How does a small protein hold on to a surface where exposed tryptophans sit beside charged side chains? The aromatic part wants greasy neighbors and little water, while the charged part wants polar partners, correctly placed. A binder that covers both has to change character within a few residues. That is the problem this site on a VOC family protein poses to a nanobody, a single antibody domain that binds mainly through three loops, CDR1, CDR2 and CDR3. Every structure and every binding outcome described here is computed by a prediction model, not measured in a laboratory.

Target, VOC family protein: MKAKVKQIECVYIPITNPYESADWYQRNLGLELINPVTEDQVQLRIGDNQAIFLIKTKEKTTLNYIEVGGTEMSALTLEVTNIEEIYYNMKTNGVRIEGINETDGCGDFFEVFDPDGNKISIWGGWK

Starting nanobody: QVQLQESGGGLVQAGGSLRLSCAASGRTFSLNHMAWFRQTPGKEREFVAAIRLATGETLYADSVKGRLTISRGNAKNTVSLQMNVLKPDDTAVYYCAALSLLGSYKEVYWGQGTQVTVSS

The two are predicted to dock like this:
Amino acid sequence: MKAKVKQIECVYIPITNPYESADWYQRNLGLELINPVTEDQVQLRIGDNQAIFLIKTKEKTTLNYIEVGGTEMSALTLEVTNIEEIYYNMKTNGVRIEGINETDGCGDFFEVFDPDGNKISIWGGWK
Amino acid sequence: QVQLQESGGGLVQAGGSLRLSCAASGRTFSLNHMAWFRQTPGKEREFVAAIRLATGETLYADSVKGRLTISRGNAKNTVSLQMNVLKPDDTAVYYCAALSLLGSYKEVYWGQGTQVTVSS
Repeated sequence: MKAKVKQIECVYIPITNPYESADWYQRNLGLELINPVTEDQVQLRIGDNQAIFLIKTKEKTTLNYIEVGGTEMSALTLEVTNIEEIYYNMKTNGVRIEGINETDGCGDFFEVFDPDGNKISIWGGWK
Repeated sequence: QVQLQESGGGLVQAGGSLRLSCAASGRTFSLNHMAWFRQTPGKEREFVAAIRLATGETLYADSVKGRLTISRGNAKNTVSLQMNVLKPDDTAVYYCAALSLLGSYKEVYWGQGTQVTVSS
């Protein structure tokens, strides 16, 4: 068997309040828990074989980073189904949304911020 | 900035074949996908095919399935569109597109287009 990486197994996102963040991710991104929420972490399923883990940190931090040109970047882009419905649901829930780009055929984009300020890019896929 | 250069358009008889190519240059490190669209006068631009640059995974419009094939080219950030069994209805300007999904580089880039004309 050839030695190589198979896939991303999971992504870890720093958070401060596991119960609040679990509710946010489930309500706004349609993700499902793998296991019950604990005081230290949340485990969310993506598809059949990937996960997002939310990990409580000692000090508040985010995955956001500054690239060499000075722009704050998100570390994740999530492809979603029915991006229009997700957008409206998030807006109704008071989610901070930026960077809206509605394009025919190339898929819509926007960026959102979770309760701790982690920047996440949302893409609707090719139409 | 990313610049796209299409090539390979032209005139071909119905039933014939044509191969389009598109190369991306410039600040290409953030490109995730490349795609082909087409447009006839008076109509909206129509999705044809897309390819995920990292994996080669493809997506096709139903109207072109089985006749048109998108693939990654030999050079980095290059794609081609193999067009077989061409019909007069395939006549259009074909545009290359490139998509970045990376933070502030979340952008769509378009080529100038190349004309494909299929005569009956």

Residues are numbered sequentially along each chain, so the nanobody numbers do not follow an antibody scheme.

In the starting model, the target's Trp126 is the hub. The binder's His33 and Ala35 in CDR1, Ala50 and Leu59 in CDR2, Leu99 in CDR3, and the framework residues Phe37 and Phe47 all touch it. Further along CDR3, Leu101 lies against the target's Phe109 and Trp123, Leu102 meets Met73, and Tyr105 reaches Glu67 and Met73. Off to one side, the binder's Arg52 forms a salt bridge with the target's Glu79.

The first candidate is L99I, in CDR3. It is predicted to bind about as well as the starting design, which remains the running best. Leu99 touches the target's Phe109, Trp123 and Trp126; Ile99 keeps all three and adds Cys106. The two side chains are equally greasy and similar in size, which probably explains the tie.

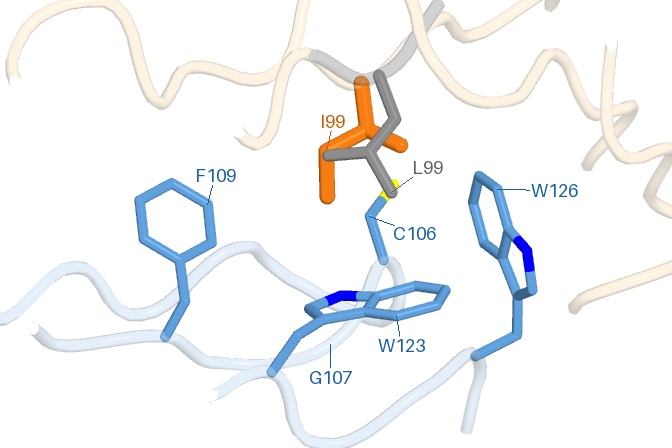
Close-up of L99I, with the old side chain in gray, the new one in orange and target residues including Phe109, Trp123 and Trp126 in blue. Here and below, any dashes link polar atoms that lie close in one sampled model; the text follows the consensus of the predictions, so the two can differ.

Next comes R27G + L101P + K106R, one substitution in CDR1 and two in CDR3. The result is a predicted loss, and the running best stays. Arg27 has no lasting contact to lose, but Leu101 touches Phe109 and Trp123 and its backbone hydrogen-bonds to Thr77, while Lys106 lies against Phe109. The model cannot place any of the three new residues reliably. Proline's stiffness may disturb the loop, though the trio cannot show which substitution does the harm.

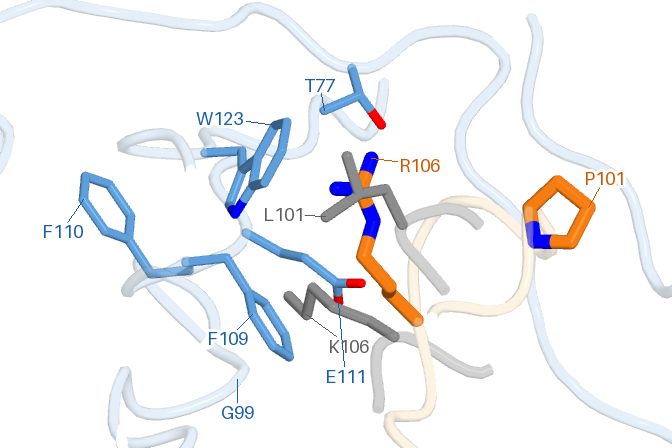
Close-up of L101P and K106R near the target's Thr77, Phe109 and Trp123.

A35V + A50N changes two small residues, one in CDR1 and one in CDR2. This candidate is expected to be a weaker binder than the running best, so neither substitution is kept. Both alanines sit directly against the target's Trp126, and neither replacement gets a dependable position there. Both new side chains are larger than alanine, so crowding is a fair inference, but the pair does not separate their effects.

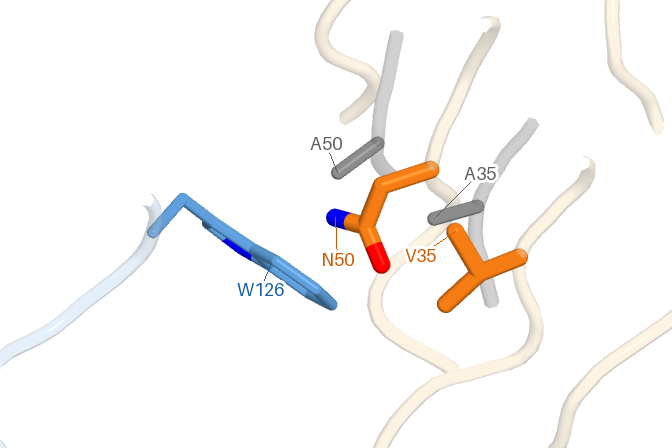
Close-up of A35V and A50N beside the target's Trp126.

R27Y + L99I brings back the isoleucine, now with a tyrosine in CDR1. It yields a predicted gain and becomes the new running best, carrying both substitutions forward. The contacts do not explain why. Tyr27, like Arg27 before it, has no steady contact with the target; Ile99 still touches Trp123 and Trp126; and His33 even loses its hydrogen bond to Trp126. L99I alone made no real difference, so the tyrosine may matter, either by itself or in combination.

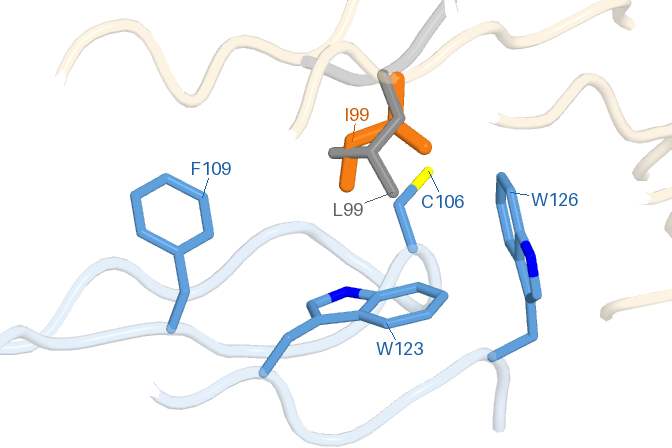
Close-up of L99I, from the candidate that also carries R27Y, with the target's Cys106, Phe109, Trp123 and Trp126.

A50Q returns to the CDR2 alanine, this time by itself. The model predicts a large loss, and Ala50 stays in the running best. Alanine rests snugly against Trp126, whereas glutamine has no reliable placement. A long, polar side chain probably fits poorly where a small, nonpolar one meets an aromatic ring.

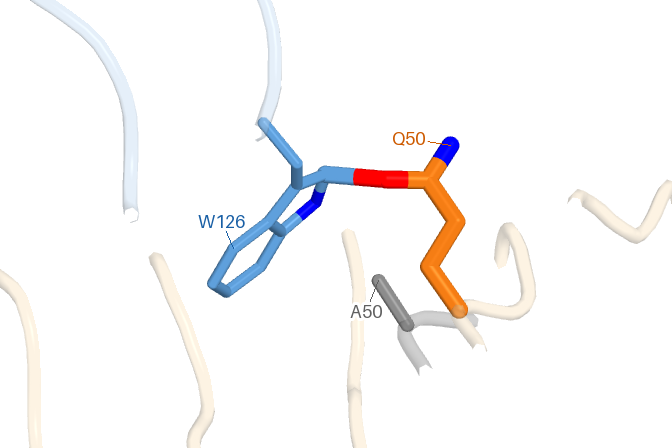
Close-up of A50Q beside the target's Trp126.

I99T keeps a branched side chain of similar size in CDR3 but makes it more polar. It is expected to be a far weaker binder, and the running best keeps Ile99. The isoleucine lies against Trp123 and Trp126; the threonine's position there is uncertain. Since size hardly changes, the likeliest cost is putting a hydroxyl where the tryptophans favor a greasy partner.

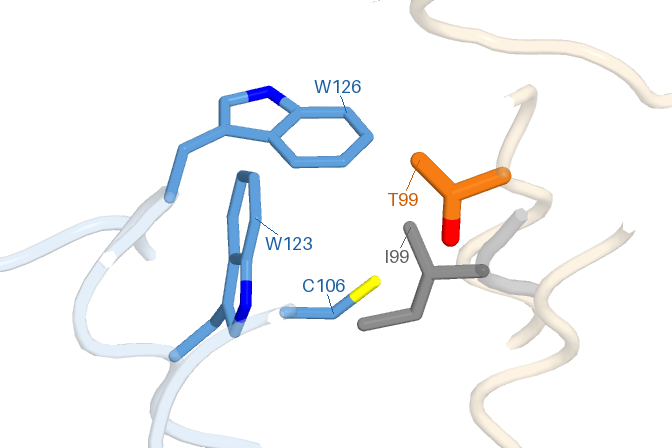
Close-up of I99T near the target's Cys106, Trp123 and Trp126.

L102V trims a CDR3 leucine by one carbon. Predicted binding is essentially unchanged, so the running best stands with Leu102. Leucine rests on the target's Met73, while the shorter valine only grazes it. Nearby, the backbone of Gly103 gains a hydrogen bond to Ser121, and Ser104 gains contact with Met73 and a side-chain hydrogen bond to the backbone of Ser74. These gains may offset the weaker contact at Met73.

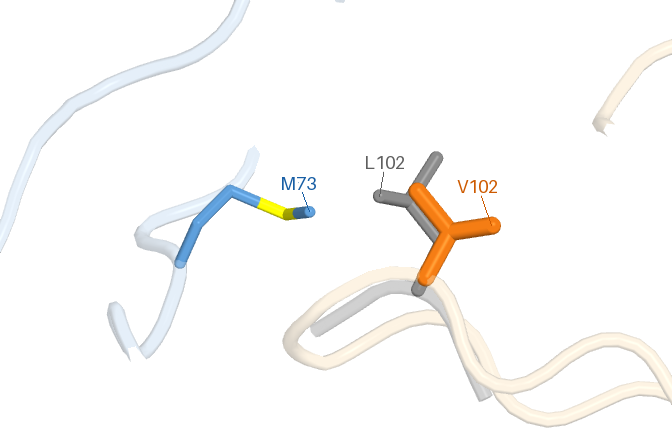
Close-up of L102V beside the target's Met73.

S104D places a negative charge near the tip of CDR3. The outcome is a predicted loss, and Ser104 is retained. In the running best, the serine makes only a glancing contact with Thr71. Asp104 touches Thr71 more fully and forms a salt bridge with the target's Lys119, but it also brings its charge close to the like-charged Glu111. The added bulk may be part of the cost, since the new salt bridge does not rescue the prediction.

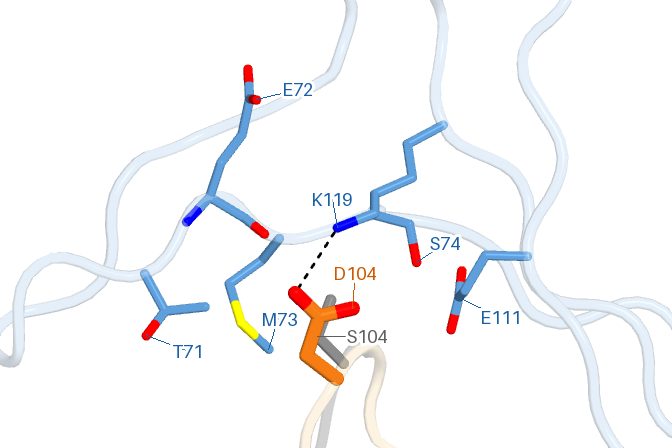
Close-up of S104D among the target's Thr71, Glu111 and Lys119.

L101N swaps a greasy CDR3 residue for a polar one. This candidate is expected to be a weaker binder, and Leu101 stays. The leucine lies against Trp123, and the model finds no trustworthy position for the asparagine. Asparagine's polar group is probably a poor match for that aromatic surface.

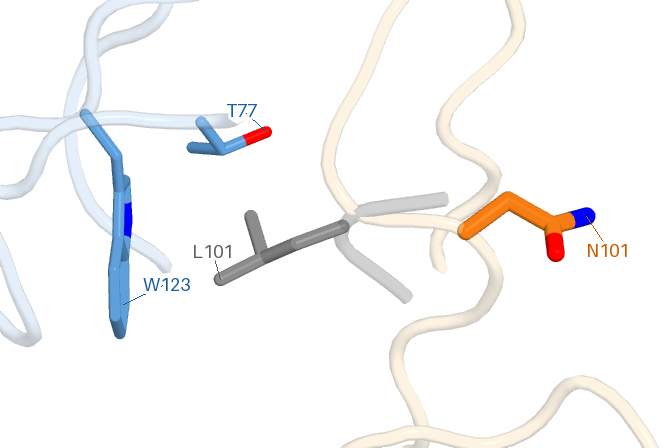
Close-up of L101N near the target's Thr77 and Trp123.

R52L + S104T pairs a CDR2 change with one in CDR3. Together they bring a large predicted loss, and both are dropped. Arg52 has a salt bridge with the target's Glu79 that leucine cannot form, and Ser104 has its light touch on Thr71; both replacements are placed without confidence. Losing the charge pair is one plausible cause, but the two effects cannot be told apart.

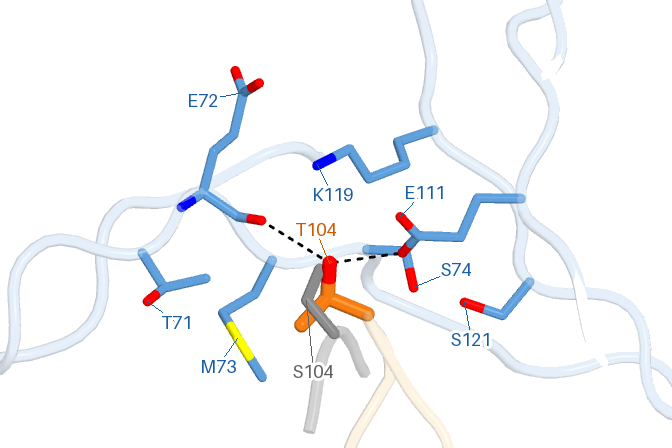
Close-up of S104T, from the candidate that also carries R52L, with the target's Thr71, Glu111 and Lys119.

S104N tests an uncharged relative of aspartate at the same CDR3 position. It gives a predicted loss, so the serine remains in the running best. On paper the asparagine does more: it lies against Thr71 and its side chain hydrogen-bonds to Lys119 and to the backbone of Glu72. The contacts alone do not account for the result. Asparagine, aspartate and threonine are all larger than serine, so limited room is a reasonable inference.

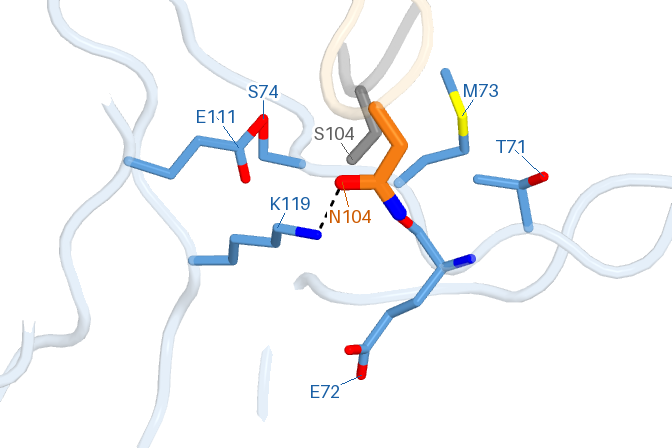
Close-up of S104N among the target's Thr71, Glu72 and Lys119.

L101I + L102P + Y105A alters three CDR3 positions at once. The candidate is expected to be a weaker binder, and none of the three is adopted. Leu101 touches Trp123, Leu102 touches Met73, and Tyr105 lightly contacts Glu67 and Thr71; all three replacements are poorly defined in the model. Alanine removes the tyrosine's ring and hydroxyl, and proline may strain the loop, but the blame cannot be divided.

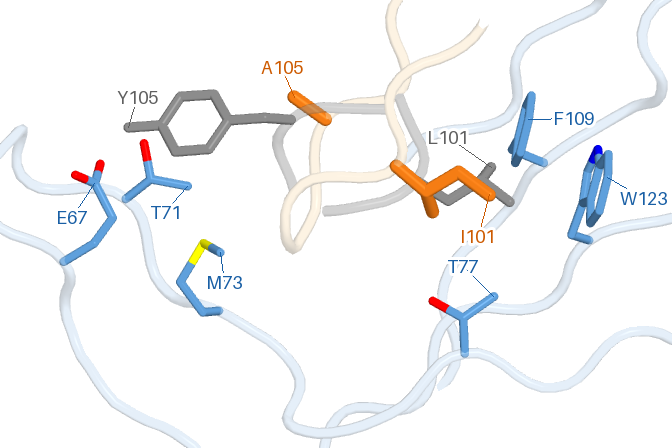
Close-up of L101I and Y105A with the target's Glu67, Thr71 and Trp123.

L59M + L101T + L102P combines a CDR2 change with two in CDR3. The model again predicts a loss, and the running best is unchanged. Leu59 just reaches Trp126, while Leu101 and Leu102 rest on Trp123 and Met73. None of the new residues is placed dependably. Threonine is less greasy than the leucine it replaces beside Trp123, which may contribute, but nothing here isolates it.

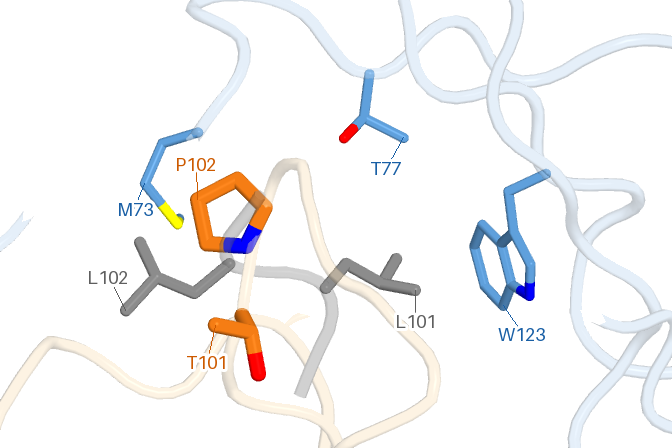
Close-up of L101T and L102P near the target's Met73, Thr77 and Trp123.

K106F exchanges a charged CDR3 side chain for an aromatic one. It is expected to be a far stronger binder and becomes the new running best. Lys106 touches Phe109 and Ser121 and hydrogen-bonds to Ser121. Phe106 gives that up and lies instead against Asn101, Thr103, Phe109 and Trp123. The likely benefit is an aromatic ring set among aromatic neighbors. The hydrogen bonds from Gly103 to Ser121 and from Ser104 to Ser74 appear as well, but they also appeared with L102V, which brought no gain.

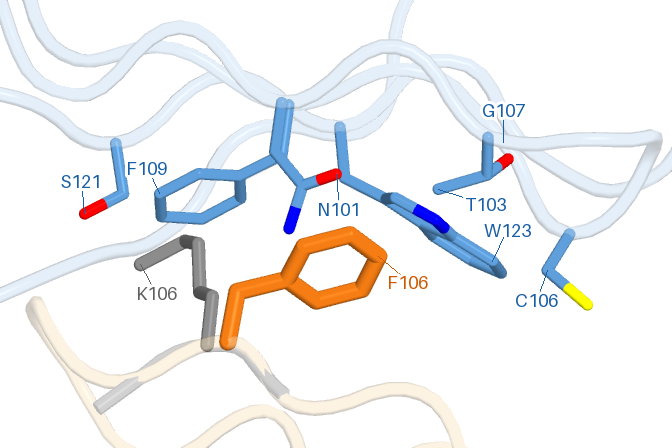
Close-up of K106F with the target's Asn101, Thr103, Phe109 and Trp123.

R52N + E57D + S100T makes two changes in CDR2 and one in CDR3. The result is a predicted gain, and all three join the new running best. The contacts offer no explanation: Arg52 loses its salt bridge with Glu79, Asn52 makes no steady contact in its place, and positions 57 and 100 touch nothing consistently before or after. The credit belongs to the set.

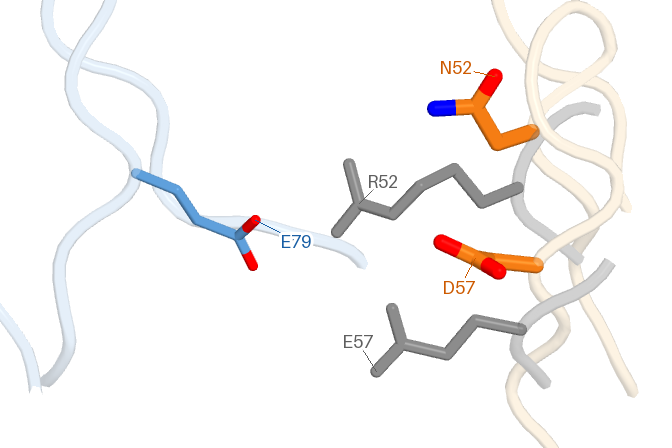
Close-up of R52N and E57D near the target's Glu79.

T55S removes one methyl group from a CDR2 side chain. Predicted binding stays about the same, so Thr55 is kept. Neither residue has a steady contact with the target, which fits the lack of any clear effect.

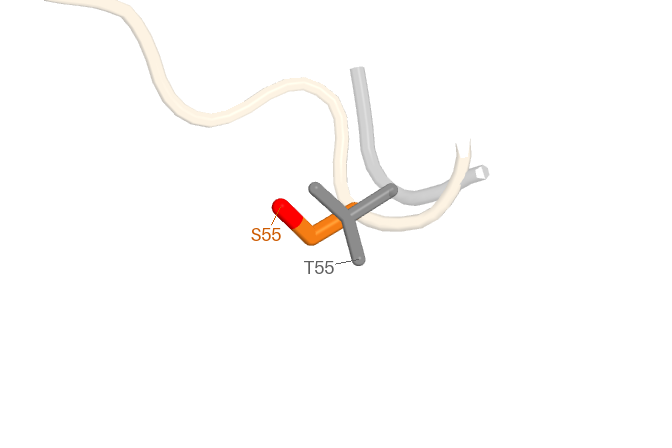
Close-up of T55S, where no target residue lies close enough to be drawn.

The best design overall is therefore the one carrying R27Y, R52N, E57D, L99I, S100T and K106F, with a large predicted gain over the starting nanobody and a confidently modelled interface.

Final nanobody: QVQLQESGGGLVQAGGSLRLSCAASGYTFSLNHMAWFRQTPGKEREFVAAINLATGDTLYADSVKGRLTISRGNAKNTVSLQMNVLKPDDTAVYYCAAITLLGSYFEVYWGQGTQVTVSS

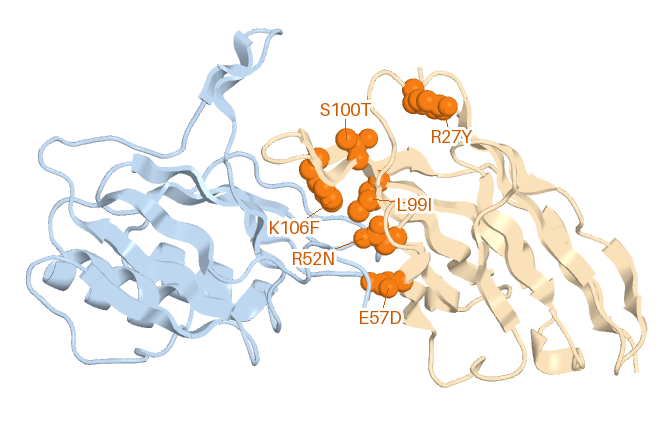
The whole final complex, with the target in pale blue, the binder in pale orange and the changed side chains as orange spheres.

What the predictions favor at this site is a greasy, well-fitted core with a small polar edge. Around the target's Trp126, position 50 needs to stay small and nonpolar: glutamine there is costly, and asparagine appears in a losing pair. Ala35 is best left alone too, though valine was tried only in that same pair. Position 99 accepts leucine or isoleucine against the tryptophans, but not threonine.

Toward Trp123 and Phe109, position 101 favors leucine. Asparagine loses on its own, while proline, isoleucine and threonine appear only in losing combinations. Position 106 gives the clearest lesson, since an aromatic phenylalanine is strongly preferred to lysine there. Position 102 tolerates leucine or valine; proline there has only been seen in losing sets.

At the polar edge, Ser104 is worth keeping. In the final model it hydrogen-bonds to Glu111, Lys119 and the backbone of Ser74, and larger replacements fare worse, even those that add contacts. Tyr105, which hydrogen-bonds to Glu67 and Thr71, also looks worth keeping, although its loss was never tested alone.

Two cautions remain. The salt bridge from Arg52 to Glu79 appears dispensable, since the set that removes it with asparagine gains, yet a set with leucine there loses badly. And the gains that came with Tyr27 and with the R52N set have no visible cause in the contacts, so they are better treated as leads to test than as rules.